Redesigning a minibinder against an AraC family regulator

The target, an AraC family transcriptional regulator from Bacteroidales, or possibly one domain of it: MESCRSEPLKFVCNKKIDINPKEYWEEIMQLTFLNNKCGYLSLTRLSYDEDIYFEYNDQIYFLYSNVNNIGFRLEDSVLTIEVDNPTKGNLPNTFIISIAQPFDNLDYILQVLFKKPAGNKCYH

The starting minibinder, 94 residues long: GLDRKIVHTIWIFRDGDRLIFKVQVIEIRGDGDTEVRRPTADSFDDVVDVINRTTGEDVDLDVDLSGVELAVLRVVFTEDEDGEVVVRARFDRL

The site lies mostly along the target's strands. It mixes hydrophobic and aromatic residues (Ile28, Leu34, Tyr40, Leu46, Tyr53) with acidic ones (Asp18, Glu27, Glu55, Asp58), and the binder meets it with strands of its own. All structures and binding effects described here are computed predictions, not laboratory measurements. Each design makes replacements in the best binder so far, the incumbent, and is compared with it.

What happens on changing leucine 70 to tyrosine? Prediction: the design scores far below the starting binder. Leu70 rests against the target's Leu46 and Tyr53, and with tyrosine there the binder cannot be placed reliably. A larger, more polar ring may not fit this hydrophobic spot.

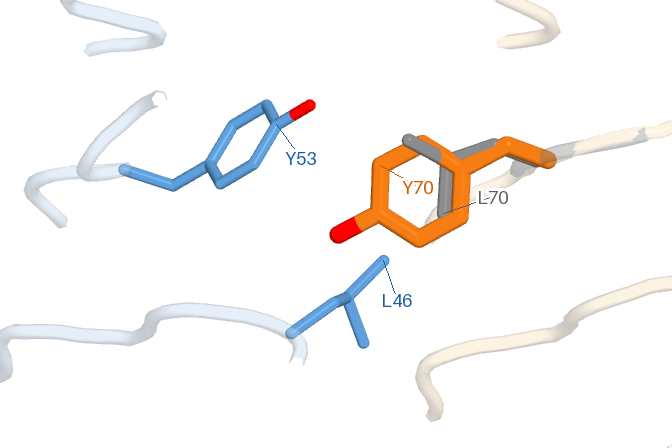
Leucine 70 to tyrosine, overlaid on the earlier pose, with the old side chain gray, the new one orange and target Leu46 and Tyr53 blue. Only one of the repeated predictions is pictured each time, with dashes for its possible hydrogen bonds; the text counts only contacts that most of the models share.

What about aspartate 92 to leucine? Prediction: the effect is strongly negative. The binder's Asp92 only grazes target Phe62, and the variant has no dependable modelled position. So slight a contact does not explain the loss.

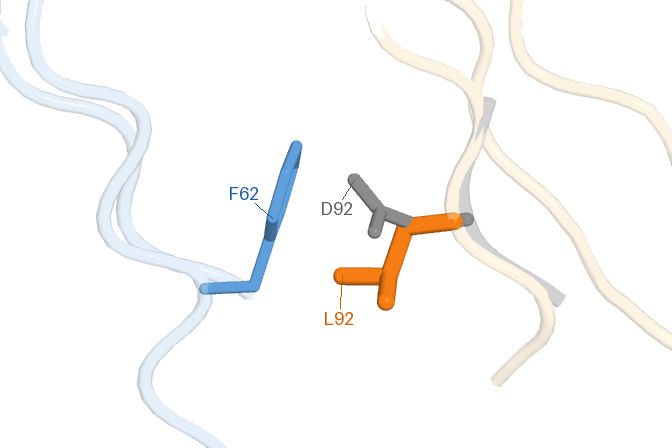
Aspartate 92 to leucine, beside target Phe62.

How does tryptophan 11 to asparagine fare? Prediction: it badly underperforms in silico. Trp11 lies against the target's Ile28, Thr44 and Tyr53, whereas the variant gives no trustworthy complex. A small polar amide probably cannot cover that largely nonpolar surface.

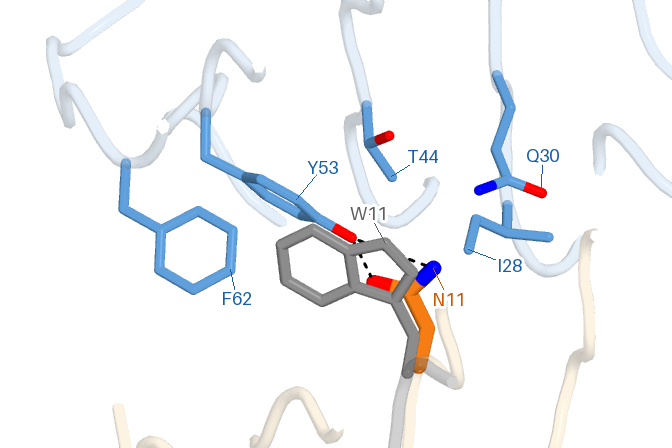
Tryptophan 11 to asparagine, with target Ile28, Thr44 and Tyr53.

What follows from valine 36 to threonine? Prediction: modelled binding is sharply reduced. Val36 touches the target's Asp18 and Leu34, and after the replacement the binder's placement is uncertain. Threonine has nearly the same shape, so the cost may come from putting a hydroxyl near the leucine.

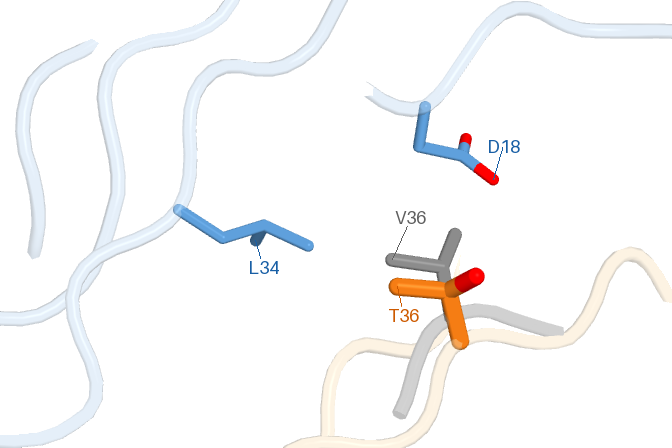
Valine 36 to threonine, overlaid on the earlier pose, with target Asp18 and Leu34.

What if glutamine 24 to arginine, isoleucine 26 to tryptophan, isoleucine 28 to valine and valine 36 to isoleucine come together? Prediction: the combination scores far below the incumbent. The original residues meet the target's Thr32, Tyr40, Gly39, Asp18 and Leu34. With no reliable new complex, the loss cannot be assigned to any one replacement.

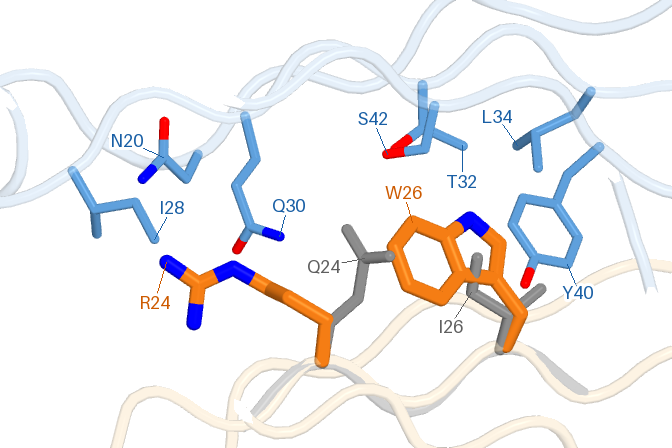
Glutamine 24 to arginine and isoleucine 26 to tryptophan, overlaid on the earlier pose, with target Thr32, Leu34 and Tyr40.

What does tryptophan 11 to phenylalanine do? Prediction: it is very harmful in silico. As with asparagine, no convincing arrangement emerges. An aromatic ring alone seems insufficient, and the target's Ile28, Thr44 and Tyr53 may need tryptophan's full breadth.

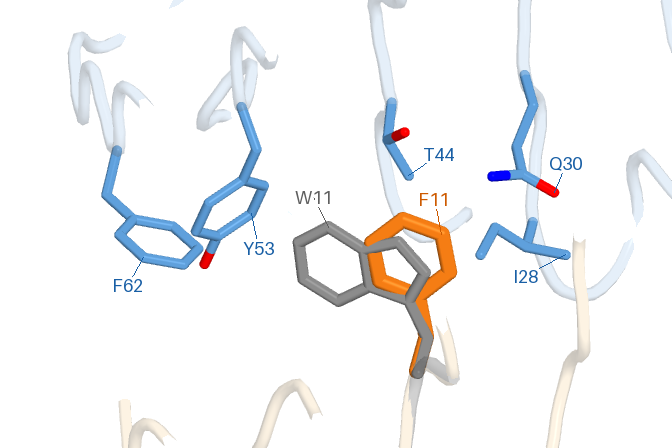
Tryptophan 11 to phenylalanine, with target Ile28, Thr44 and Tyr53.

How about arginine 74 to lysine? Prediction: the design outperforms the starting binder in silico and becomes the incumbent. Lys74 keeps the hydrogen bond to target Tyr40, the salt bridge to Glu55 and the contact with Ile60, but gives up Asp58 and the Asn57 backbone. Lost contacts do not explain a gain, though a side chain smaller than arginine may sit more easily here.

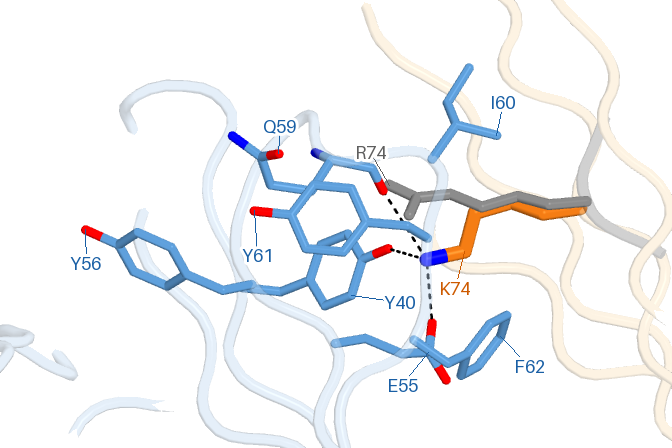
Arginine 74 to lysine, with target Tyr40, Glu55 and Ile60.

What comes of lysine 22 to tyrosine? Prediction: computed binding is improved, and the replacement is kept. The binder trades a salt bridge with target Glu27 for a hydrogen bond to Asn20 and packing against the target's Tyr24 and Ile28. A ring tipped with a hydroxyl plausibly suits this partly nonpolar patch better than a flexible charge.

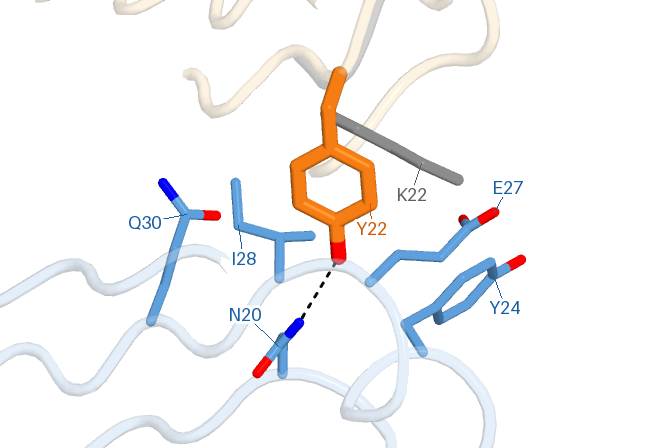
Lysine 22 to tyrosine, with target Asn20, Tyr24, Glu27 and Ile28.

What does glutamine 24 to arginine do alone? Prediction: the effect is positive, giving a new incumbent. Arg24 preserves glutamine's hydrogen bond to target Thr32, adds one to Ser42 and forms a salt bridge with Glu55. The wider polar network probably helps. This replacement was also in the earlier combination that scored poorly, so a group's result is no verdict on each member.

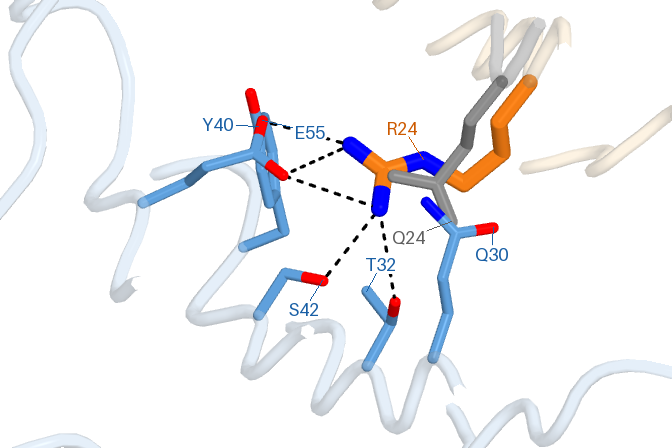
Glutamine 24 to arginine, with target Thr32, Ser42 and Glu55.

And threonine 34 to valine? Prediction: modelled binding is essentially unchanged, so the incumbent stays. Val34 keeps the contact with target Lys15 and also reaches Leu34, but the extra nonpolar contact brings no clear benefit.

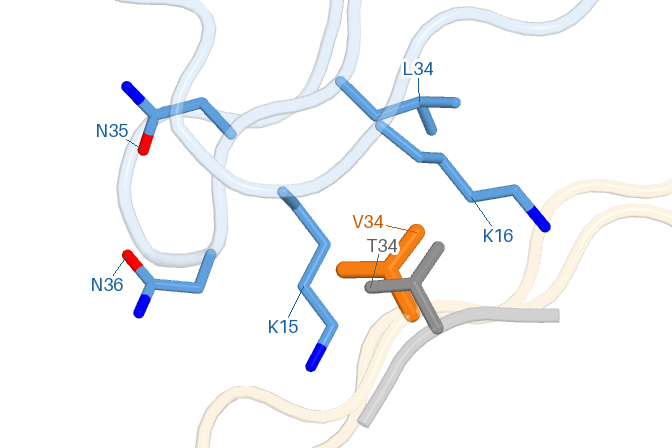
Threonine 34 to valine, with target Lys15, Lys16 and Leu34.

What happens with phenylalanine 13 to tyrosine, isoleucine 28 to phenylalanine, threonine 34 to valine and aspartate 62 to proline together? Prediction: the design scores above the incumbent, and all four replacements carry forward. Tyr13 still touches target Glu27 and Leu46, and now hydrogen-bonds to the glutamate. Where isoleucine only brushed target Gly39, the larger Phe28 lies against Leu34, Cys38 and Gly39.

The binder's Val34 meets target Lys15 and Lys16, while its Pro62 sits in a loop without lasting target contact. Elsewhere, binder Lys5 gains a hydrogen bond to the target's Cys38 backbone, and binder Asp15 no longer sits close to the like-charged Glu27. No single replacement can take the credit, and Val34 alone made little difference.

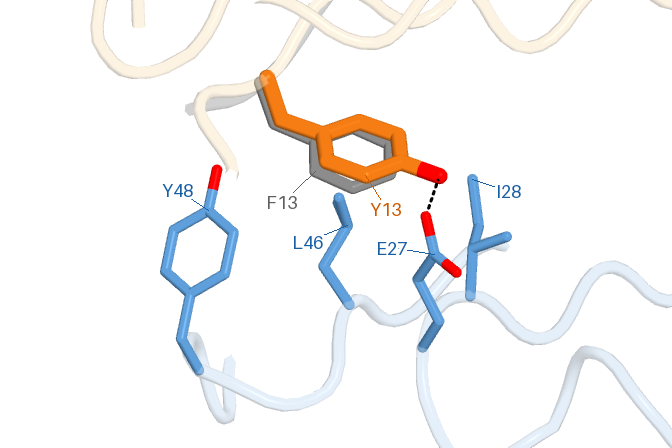
Phenylalanine 13 to tyrosine, with target Glu27, Ile28 and Leu46.

How does tyrosine 13 to arginine compare? Prediction: it scores about level and is not adopted. Arg13 leaves the target's Glu27 and Leu46 for Tyr48, while binder Tyr22 shifts from target Asn20 and Tyr24 to Glu27. That rearrangement may compensate for the lost hydrogen bond.

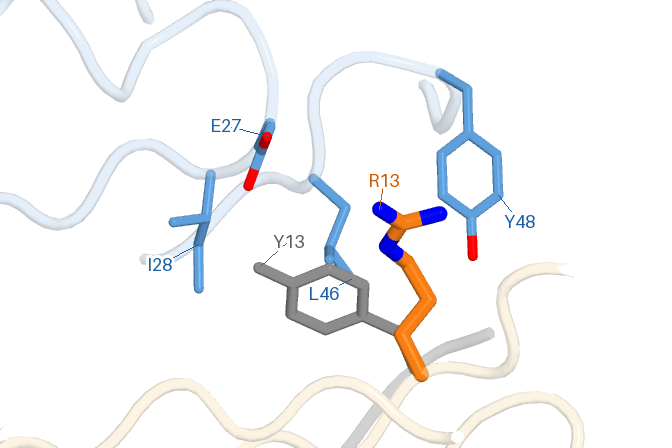
Tyrosine 13 to arginine, with target Glu27, Leu46 and Tyr48.

What about combining arginine 24 to glutamine, glutamate 69 to aspartate, valine 76 to leucine and arginine 88 to glutamate? Prediction: the net effect is neutral, and the incumbent stands. Gln24 loses target Ser42 and Glu55 but hydrogen-bonds to Gln30 and Thr32. Binder Leu76 makes fuller contact with target Asp58, and positions 69 and 88 have no steady partner. Gains and losses may cancel, but they cannot be separated here.

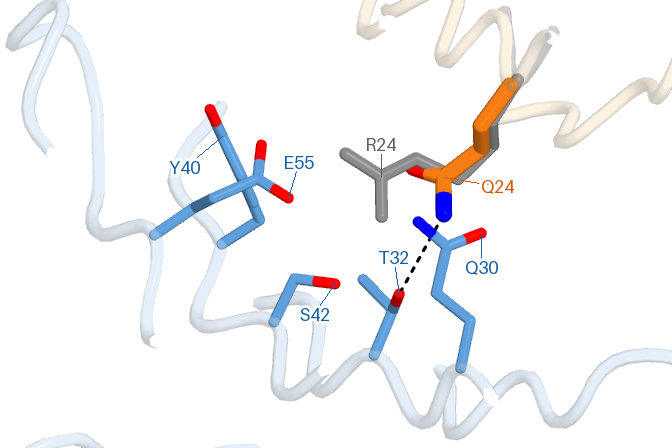
Arginine 24 to glutamine, with target Gln30, Thr32, Ser42 and Glu55.

What is the effect of arginine 90 to alanine? Prediction: it is harmless in silico, though not kept. Arg90 leans on target Ile60, which alanine scarcely reaches, suggesting that this contact contributes little.

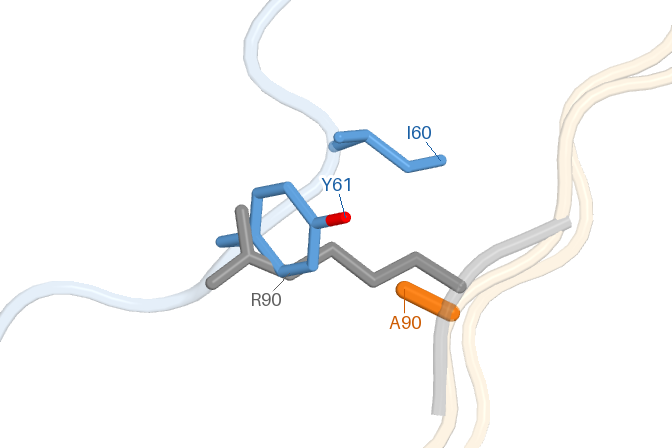
Arginine 90 to alanine, with target Ile60 and Tyr61.

Where does arginine 24 to tyrosine lead? Prediction: computed binding is about the same, and arginine stays. The tyrosine keeps the hydrogen bond to target Thr32 and exchanges the links to Ser42 and Glu55 for a hydrogen bond and packing with Asp18. Other polar contacts can apparently stand in for the salt bridge.

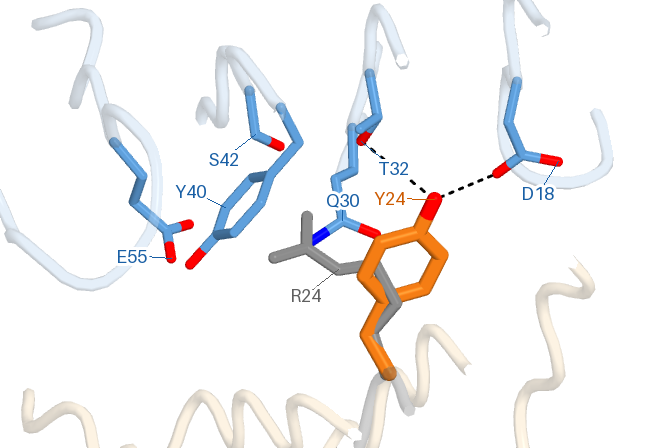
Arginine 24 to tyrosine, with target Asp18, Gln30, Thr32 and Glu55.

How does lysine 74 to isoleucine fare? Prediction: it roughly matches the incumbent without displacing it. Ile74 rests against target Glu55 and Ile60, with neither the salt bridge nor the hydrogen bond to Tyr40. This fits the idea that size matters more than charge at this position.

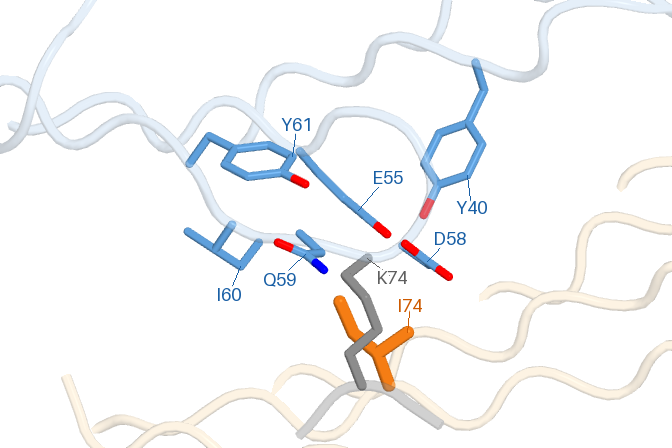
Lysine 74 to isoleucine, with target Tyr40, Glu55 and Ile60.

What does aspartate 92 to asparagine change? Prediction: very little, and aspartate is retained. Asn92 sits more fully against target Tyr61, which aspartate only skims. Since leucine scored so poorly in the starting binder, this position may need polarity more than charge.

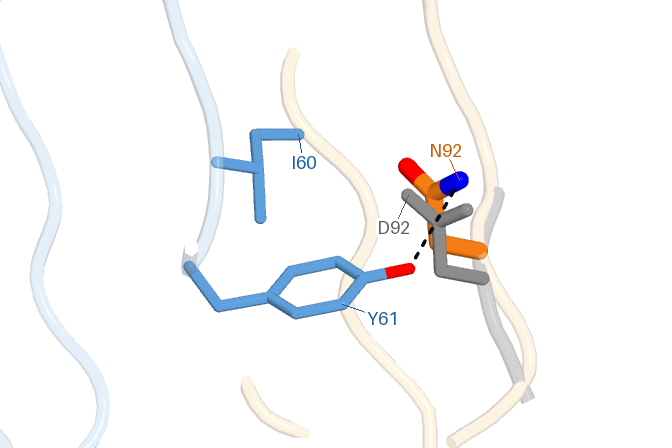
Aspartate 92 to asparagine, with target Ile60 and Tyr61.

What comes of arginine 90 to tyrosine? Prediction: the effect is neutral, leaving the incumbent in place. Tyr90 gives up target Ile60 and makes only glancing contact with Asp58. Like alanine, it points to a tolerant position.

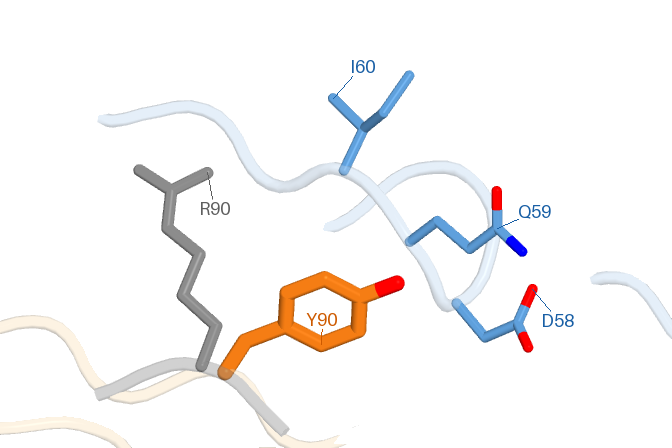
Arginine 90 to tyrosine, with target Asp58, Gln59 and Ile60.

The best design overall carries Tyr13, Tyr22, Arg24, Phe28, Val34, Pro62 and Lys74. It scores far above the start in silico, and its interface is predicted with confidence.

Its sequence: GLDRKIVHTIWIYRDGDRLIFYVRVIEFRGDGDVEVRRPTADSFDDVVDVINRTTGEDVDLPVDLSGVELAVLKVVFTEDEDGEVVVRARFDRL

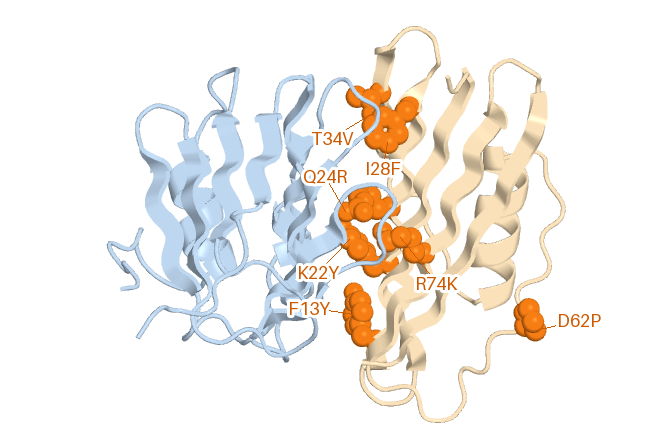
The final complex, with the target pale blue, the binder pale orange and side chains that differ from the start as orange spheres.

For this target, the predictions favor preserving the binder's hydrophobic anchors: Trp11 against the target's Ile28, Thr44 and Tyr53, Leu70 against its Leu46 and Tyr53, and Val36 beside its Asp18. Around these, they favor tyrosine at binder position 22, which both packs and hydrogen-bonds, a long hydrogen-bonding side chain such as arginine or tyrosine at 24, and lysine or isoleucine at 74. The binder's Tyr13, Phe28, Val34 and Pro62 are favored as a set, although position 13 also accepts arginine, and position 90 tolerates very different side chains.

The predictions argue against shrinking Trp11, putting tyrosine at 70, adding a hydroxyl at 36 or placing leucine at 92. Nor do they reward every salt bridge to this acidic site: those from binder positions 22, 24 and 74 can each be traded for other contacts without reducing predicted binding.